# Side-chain changes in a minibinder against an Agromyces DUF3806 protein

The target was a DUF3806 domain-containing protein from Agromyces.

Target sequence: MALFSRRSARTDAASPPPRLSELTDVEQEWIDSLIAIVADTGTDIGDVGQIRDLYEKSVTQWHRVNPPERVDPHPMINAIGSALGEHLVLRTQLRWMIADDGHRTELALHEPRSKMLLYPTDLVAERWIAHDGGEFIPATVHRVVAALPVTSGRRRA

Starting binder sequence: SEKEYEQAKLELFREFLKKKAKKIAAGEEFKELFKEYEEKLNAATGYREIRQIMKDLEEEVKERQ

Predicted structure:
Amino acid sequence: MALFSRRSARTDAASPPPRLSELTDVEQEWIDSLIAIVADTGTDIGDVGQIRDLYEKSVTQWHRVNPPERVDPHPMINAIGSALGEHLVLRTQLRWMIADDGHRTELALHEPRSKMLLYPTDLVAERWIAHDGGEFIPATVHRVVAALPVTSGRRRA
Amino acid sequence: SEKEYEQAKLELFREFLKKKAKKIAAGEEFKELFKEYEEKLNAATGYREIRQIMKDLEEEVKERQ
Repeated sequence: MALFSRRSARTDAASPPPRLSELTDVEQEWIDSLIAIVADTGTDIGDVGQIRDLYEKSVTQWHRVNPPERVDPHPMINAIGSALGEHLVLRTQLRWMIADDGHRTELALHEPRSKMLLYPTDLVAERWIAHDGGEFIPATVHRVVAALPVTSGRRRA
Repeated sequence: SEKEYEQAKLELFREFLKKKAKKIAAGEEFKELFKEYEEKLNAATGYREIRQIMKDLEEEVKERQ
């Protein structure tokens, strides 16, 4: 079972959508701090291939170390997930929001026209735990960009 | 596991916020305020509670500026 499949299971018509709210300044600073971790590796988050390469290097090195000697992977998982999320914000109409489904409150990306809702750190964590390669990163970006409405702000008067 | 991942995410956020709270309440006049809020952050069990604690701290510091 994928670690975050519960988010997919909550899309049935009987479940209410999560309540969305704007980030506080502290939450924005949290995201900025995670992005800074990625930038400190020399990774340009505008380049999806560099995000993929950072993920592949990091996940491979972490899994090669014997379990008692492994450092906590969660800082890097959240940093890479935030970089992936910010890449999508830079390329699309997705926005960082707080999603509250009555059980959990967490950071998400949302696009209001399509109602798209993504949890990029969850996506990275799932693949990291499974020891998947990094090709899901450019594939995810491609699918998200293809699924969002193009800029169609022409209104008929 | 999913519960272990979610708890680890909460702990990362808690630790970040304790550092932020220390910076927000850095002055001598905020020493007791910081100690109060550090204890609240350590005791919190969920993201919603932690979020509210930080919102309250920011408001208290803002009111005293």

All structures and binding effects described here came from computation, not from experiment.

## Phenylalanine 16 to leucine

Changing the binder's phenylalanine 16 to leucine was predicted to be very harmful. In the parent, this ring in helix 1 lay against Glu29 and Trp30 of the target, whereas the mutant could not be placed reliably. Leucine is hydrophobic too, so the size or flat face of the ring probably mattered. Phe16 was kept.

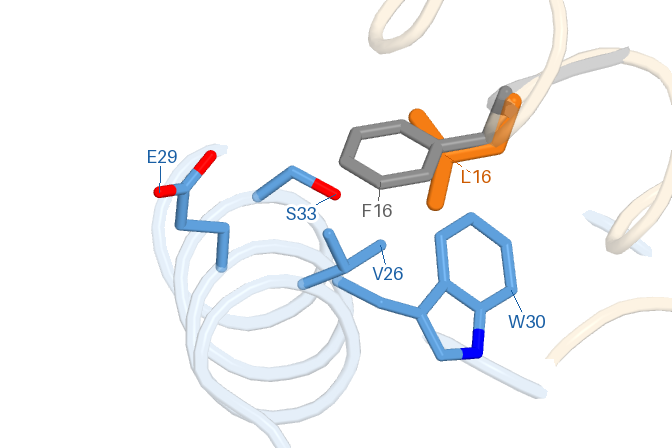
Phenylalanine 16 to leucine, laid onto the parent's pose, with the old side chain gray, the new one orange and target Val26, Glu29, Trp30 and Ser33 blue. Each close-up shows one of several predicted models, with close polar atoms joined by dashes; the text follows the consensus of the predictions, so the two can differ.

## Tyrosine 47 to glutamine

With tyrosine 47 changed to glutamine, the mutant scored below the parent and was set aside. From binder helix 3, the tyrosine had hydrogen-bonded to target Glu27 and rested on Ile98 and Thr105. The mutant's position on the target was uncertain. An amide can form hydrogen bonds, but presumably could not replace the ring's packing surface.

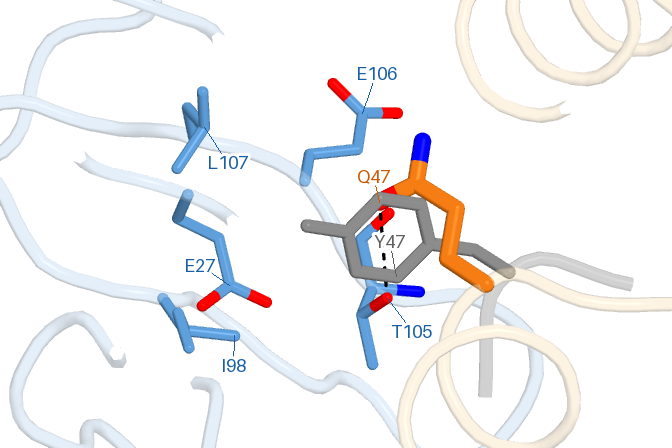
Tyrosine 47 to glutamine, with target Glu27, Ile98 and Thr105.

## Tyrosine 47 to serine

Predicted affinity fell on changing tyrosine 47 to serine. The serine hydrogen-bonded to both the backbone and the side chain of target Thr105, but gave up Glu27 and Ile98. Binder Arg51 also lost its hydrogen bond to the backbone of target Glu22. The new bonds apparently did not repay these losses, and tyrosine stayed.

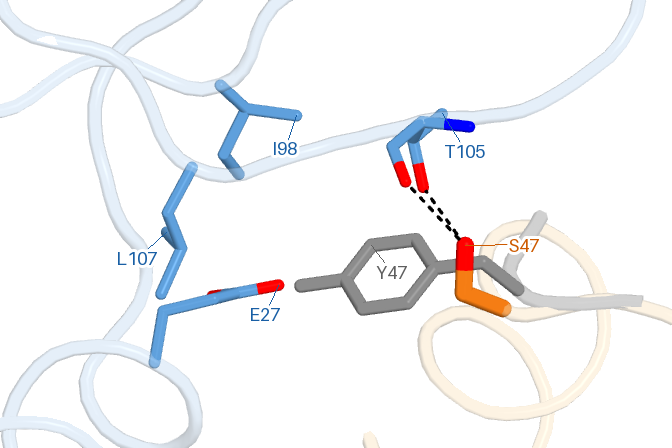
Tyrosine 47 to serine, beside target Glu27, Ile98, Thr105 and Leu107.

## Leucine 12 to phenylalanine

The leucine 12 to phenylalanine mutant was far inferior by the score and was dropped. In helix 1 of the parent, Leu12 fitted among target Trp30, His74, Pro75 and Asn78. No dependable binding arrangement emerged with phenylalanine, which suggested that this site had little room for a larger, rigid side chain.

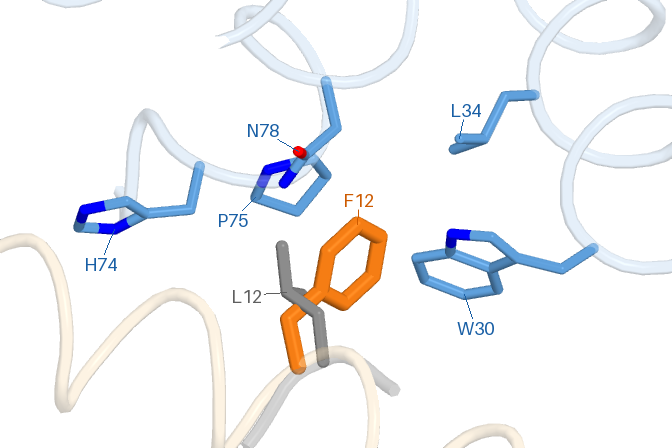
Leucine 12 to phenylalanine, among target Trp30, His74, Pro75 and Asn78.

## Phenylalanine 16 to aspartate

Changing phenylalanine 16 to aspartate was expected to reduce affinity greatly, so the parent was retained. The model could not settle on a placement for this mutant. A short carboxylate would cover little of target Trp30 and might repel Glu29, the two residues against which the ring had lain.

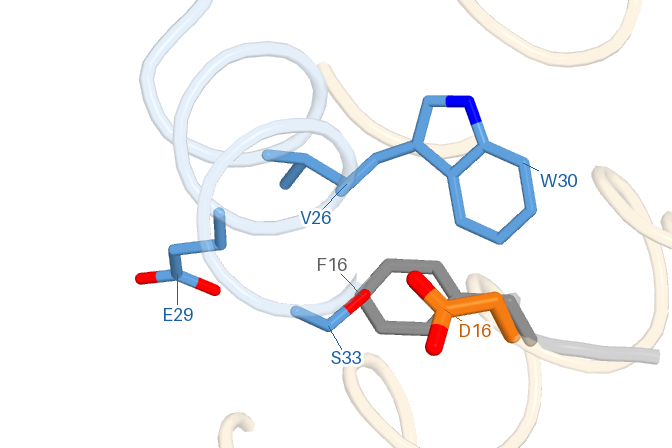
Phenylalanine 16 to aspartate, with target Val26, Glu29, Trp30 and Ser33.

## Tyrosine 47 to glutamate

The tyrosine 47 to glutamate mutant scored far below the parent and was discarded. Its bound geometry was unresolved. Besides removing the ring from target Ile98 and Thr105, the change put an acid where tyrosine had bonded to target Glu27. Charge repulsion could explain why it cost more than glutamine or serine.

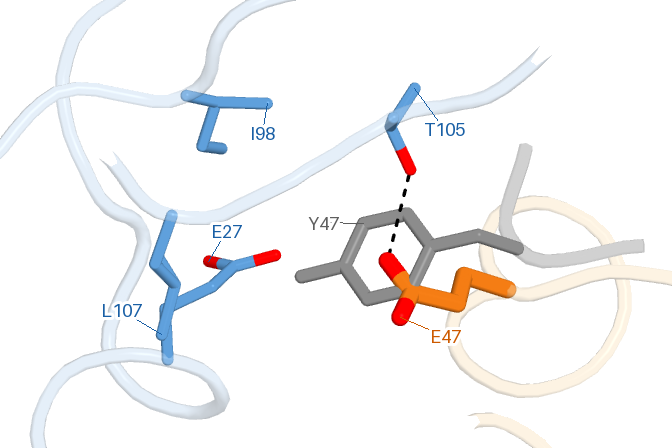
Tyrosine 47 to glutamate, with target Glu27, Ile98, Thr105 and Leu107.

## Lysine 9 to glutamine

Changing lysine 9 to glutamine was predicted to be helpful, and this mutant became the parent. The lysine, in helix 1, had formed salt bridges with target Glu106 and Asp122; glutamine hydrogen-bonded to target Asn78 instead. Binder Tyr5 lost a hydrogen bond to the backbone of target Thr121, but binder Glu6 no longer sat close to the two target acids. Relief of that repulsion, together with the new bond, may have outweighed the lost contacts.

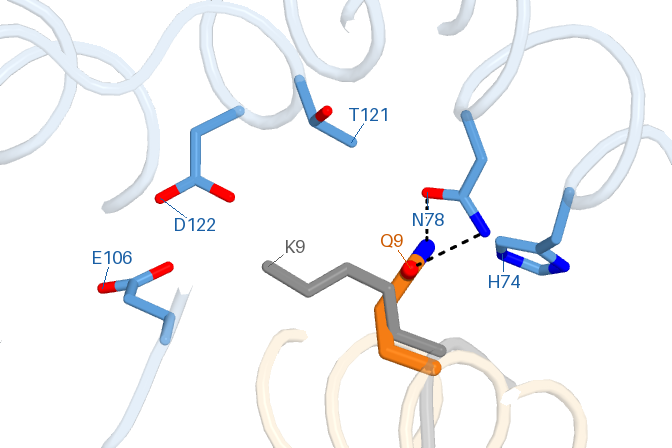
Lysine 9 to glutamine, near target Asn78, Glu106, Thr121 and Asp122.

## Leucine 12 to glutamate

Predicted affinity fell steeply when leucine 12 was changed to glutamate. Leucine had touched target Trp30, His74 and Pro75 in this parent, while glutamate kept only Pro75 and came near target Asp72. Lost hydrophobic contact and neighbouring negative charges were the likely costs, despite added contacts between binder Tyr5 and target Asp122. Leu12 remained.

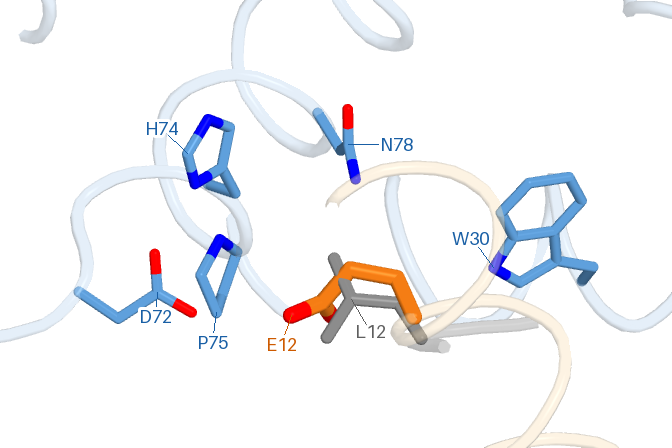
Leucine 12 to glutamate, among target Trp30, Asp72, His74 and Pro75.

## Phenylalanine 16 to threonine

By the score, the phenylalanine 16 to threonine mutant was greatly inferior, and it was not carried forward. It yielded no trustworthy model of the complex. Threonine is small, partly polar and poorly suited to helices, and probably could not span target Glu29 and Trp30 as the ring had.

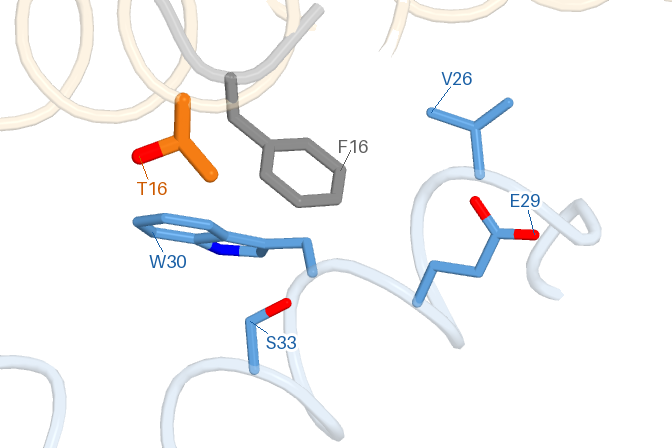
Phenylalanine 16 to threonine, with target Val26, Glu29, Trp30 and Ser33.

## Tyrosine 5 to phenylalanine

The change of tyrosine 5 to phenylalanine was predicted to be strongly harmful. This helix 1 ring still lay against target His74 and Ala125, but the hydrogen bond to target Asp122 and the contact with target Phe4 were gone. Because the two side chains differ only by a hydroxyl, its bond to the carboxylate appeared to be an important anchor. Tyrosine was retained.

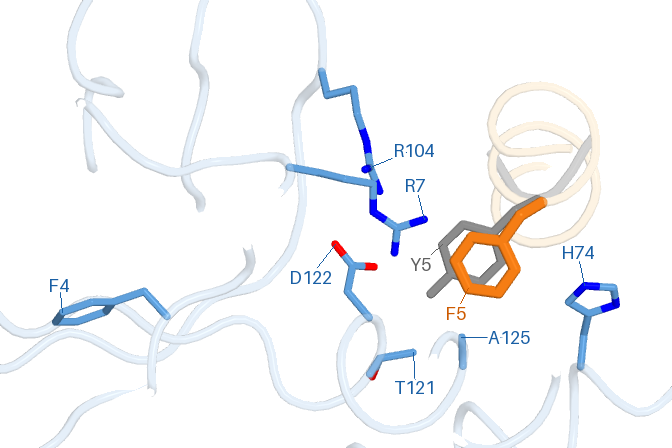
Tyrosine 5 to phenylalanine, with target Phe4, His74, Asp122 and Ala125.

## Tyrosine 47 to glutamine in the Gln9 parent

Made in the parent carrying Gln9, the tyrosine 47 to glutamine mutant again scored below its parent and was not kept. Tyrosine had engaged target Glu27, Ile98 and Thr105, whereas glutamine only grazed Thr105. Binder Arg51 lost its bond to the target Glu22 backbone, as it had with serine, although binder Leu12 and Phe13 gained some packing. The ring may therefore have helped to position Arg51 as well.

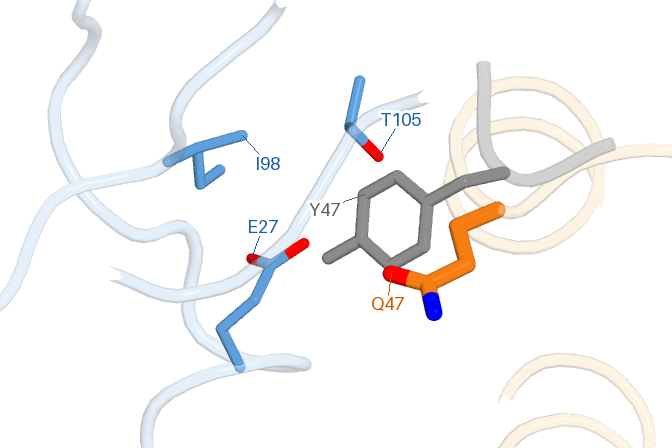
Tyrosine 47 to glutamine, beside target Glu27, Ile98 and Thr105.

## Glutamine 9 to arginine

Changing glutamine 9 to arginine was predicted to be harmless but brought no clear gain, so glutamine stayed. Arginine leaned on target Asn78 instead of hydrogen-bonding to it, formed salt bridges with Glu106 and Asp122, and hydrogen-bonded to Thr121. Meanwhile, binder Tyr5 left target Phe4 and traded its hydrogen bond with Asp122 for simple packing. The gains and losses seemed to cancel.

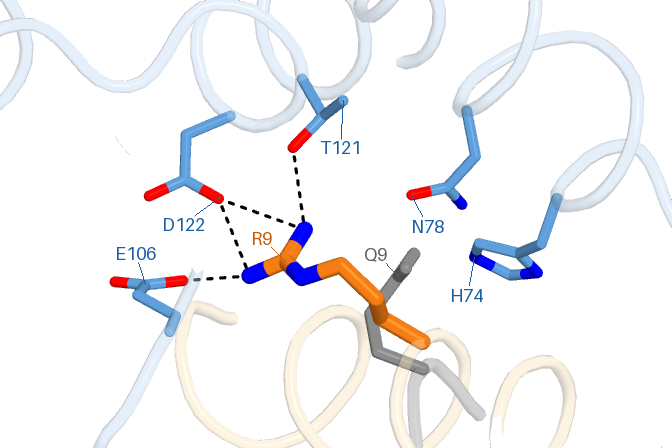
Glutamine 9 to arginine, near target Asn78, Glu106, Thr121 and Asp122.

## Leucine 17 to methionine

Predicted affinity rose on changing leucine 17 to methionine, and the mutant became the new parent. From helix 1, leucine had reached only target Val26; the longer, flexible methionine also reached Glu27. Binder Phe16 gained contact with target Ser33, and binder Lys55 with target Thr24. This broader packing plausibly outweighed two losses: binder Leu12 left target Trp30, and binder Tyr47 no longer hydrogen-bonded to Glu27.

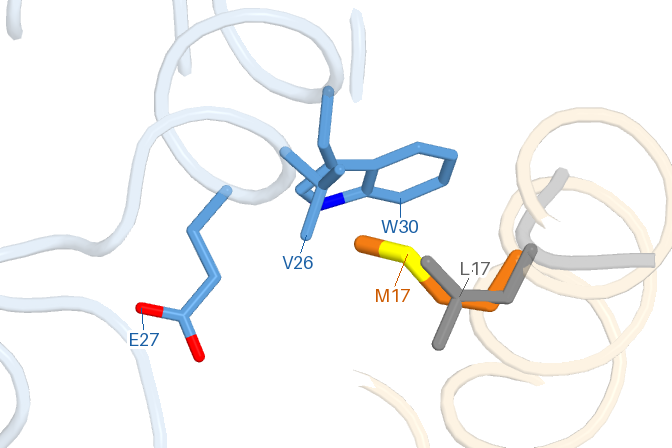
Leucine 17 to methionine, with target Val26, Glu27 and Trp30.

## Phenylalanine 13 to alanine

The phenylalanine 13 to alanine mutant was far superior by the score and replaced the parent. The ring, in helix 1, had pressed on target Trp30, which alanine scarcely reached. Elsewhere, binder Tyr47 hydrogen-bonded to target Glu27 again and packed against it, and binder Lys20 settled against target Glu29. The recently gained contacts of binder Phe16 with Ser33 and Met17 with Glu27 disappeared. The bulky ring may have kept the helices from seating well, although the contacts alone did not explain so large a gain.

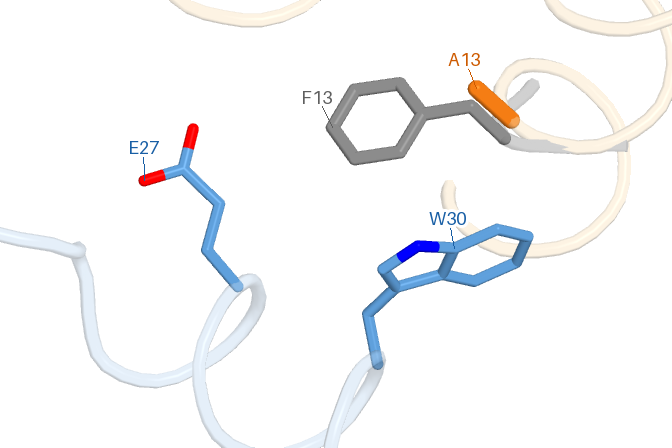
Phenylalanine 13 to alanine, beside target Glu27 and Trp30.

## Glutamate 36 to lysine

Changing glutamate 36 to lysine left predicted affinity essentially unchanged. Neither side chain made a lasting contact with the target from this position in helix 2, which probably explained the indifference to a reversal of charge. The parent kept glutamate.

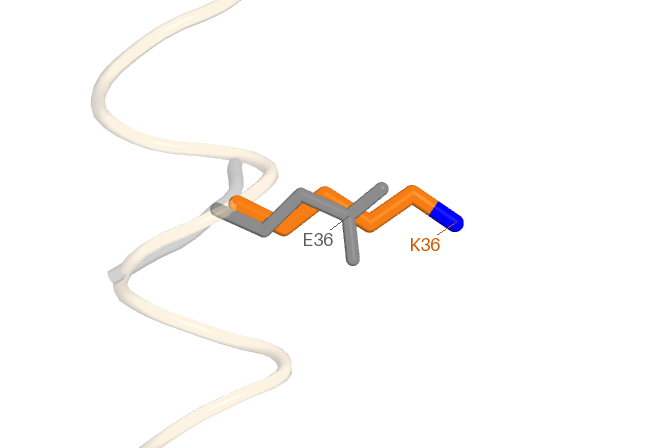
Glutamate 36 to lysine, with no target residue near enough to be drawn.

## Arginine 51 to glutamine

The change of arginine 51 to glutamine was expected to reduce affinity sharply and was not adopted. From helix 3, arginine had formed a salt bridge with target Glu27, hydrogen-bonded to the Glu22 backbone and lain against Glu27 and Ile98. The mutant had no well-defined placement. Shorter and uncharged, glutamine was unlikely to fill all these roles.

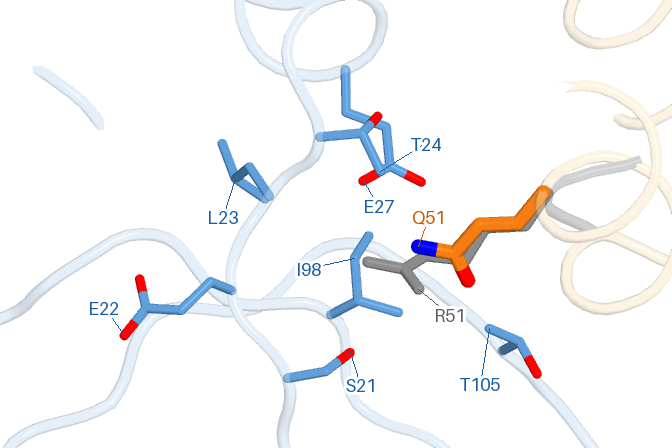
Arginine 51 to glutamine, laid onto the parent's pose, with target Glu22, Glu27 and Ile98.

## Phenylalanine 16 to methionine

With phenylalanine 16 changed to methionine, the mutant scored far below the parent, which was retained. How it would sit on the target remained unclear. As with leucine, a sizeable hydrophobic side chain did not stand in for the ring, suggesting that the surface of target Glu29 and Trp30 favored a flat aromatic partner.

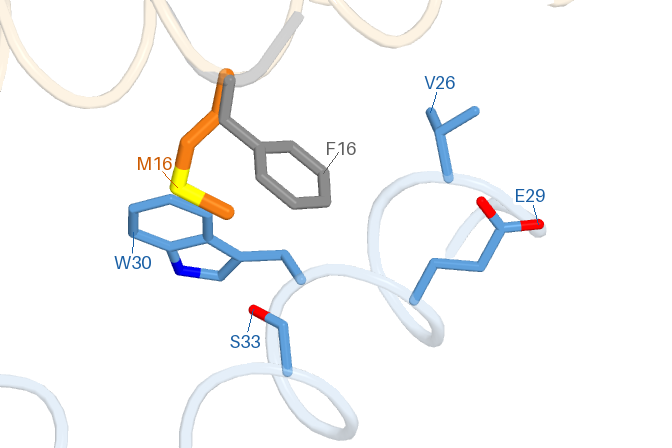
Phenylalanine 16 to methionine, laid onto the parent's pose, with target Val26, Glu29, Trp30 and Ser33.

## Glutamine 9 to lysine

Returning glutamine 9 to lysine was predicted to be harmful, and glutamine was kept. Salt bridges to target Glu106 and Asp122 replaced the hydrogen bond to Asn78, but binder Glu6 again lay near both acids. Binder Leu12 gained contact with target Asn78, while binder Lys55 left target Thr24. Arginine had made the same bridges without that approach of Glu6, so the accompanying repulsion was a likelier cause than positive charge itself.

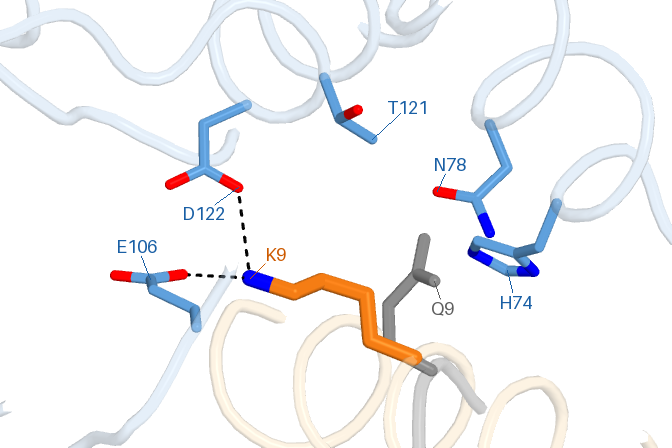
Glutamine 9 to lysine, near target Asn78, Glu106, Thr121 and Asp122.

## The design carrying Gln9, Ala13 and Met17

The best design of the series combined lysine 9 to glutamine, leucine 17 to methionine and phenylalanine 13 to alanine. It scored far above the starting binder, and its interface was predicted with confidence.

Final binder sequence: SEKEYEQAQLELAREFMKKKAKKIAAGEEFKELFKEYEEKLNAATGYREIRQIMKDLEEEVKERQ

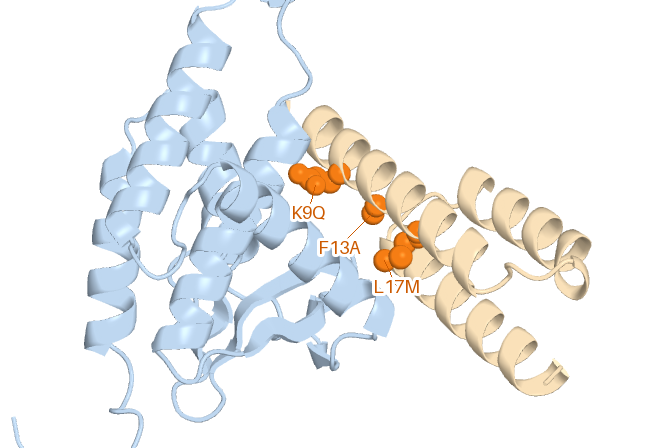
The whole final complex, with the target pale blue, the binder pale orange and the side chains that differ from the start as orange spheres.

## What the predictions favored

Binder helices 1 and 3 carried the modelled interface. In helix 1, the predictions favored a tyrosine at position 5, offering its hydroxyl to target Asp122; a medium aliphatic side chain, leucine, at 12 against target His74 and Pro75; and an aromatic ring at 16 over target Glu29 and Trp30. In helix 3, they favored tyrosine at 47 and arginine at 51, both engaging target Glu27. Binder Lys20 and Arg48 formed salt bridges with target Glu29 and Asp100, respectively, but were never varied.

Around these anchors, the preferred binder residues were a small alanine at 13, a flexible methionine at 17 and glutamine at 9, where arginine did about as well. The predictions argued against acids at 12, 16 or 47, all near target carboxylates, against phenylalanine at 12 or 13, and against lysine at 9. They also disfavored giving up the hydroxyl at 5, the ring at 16 or 47, or the long, charged side chain at 51.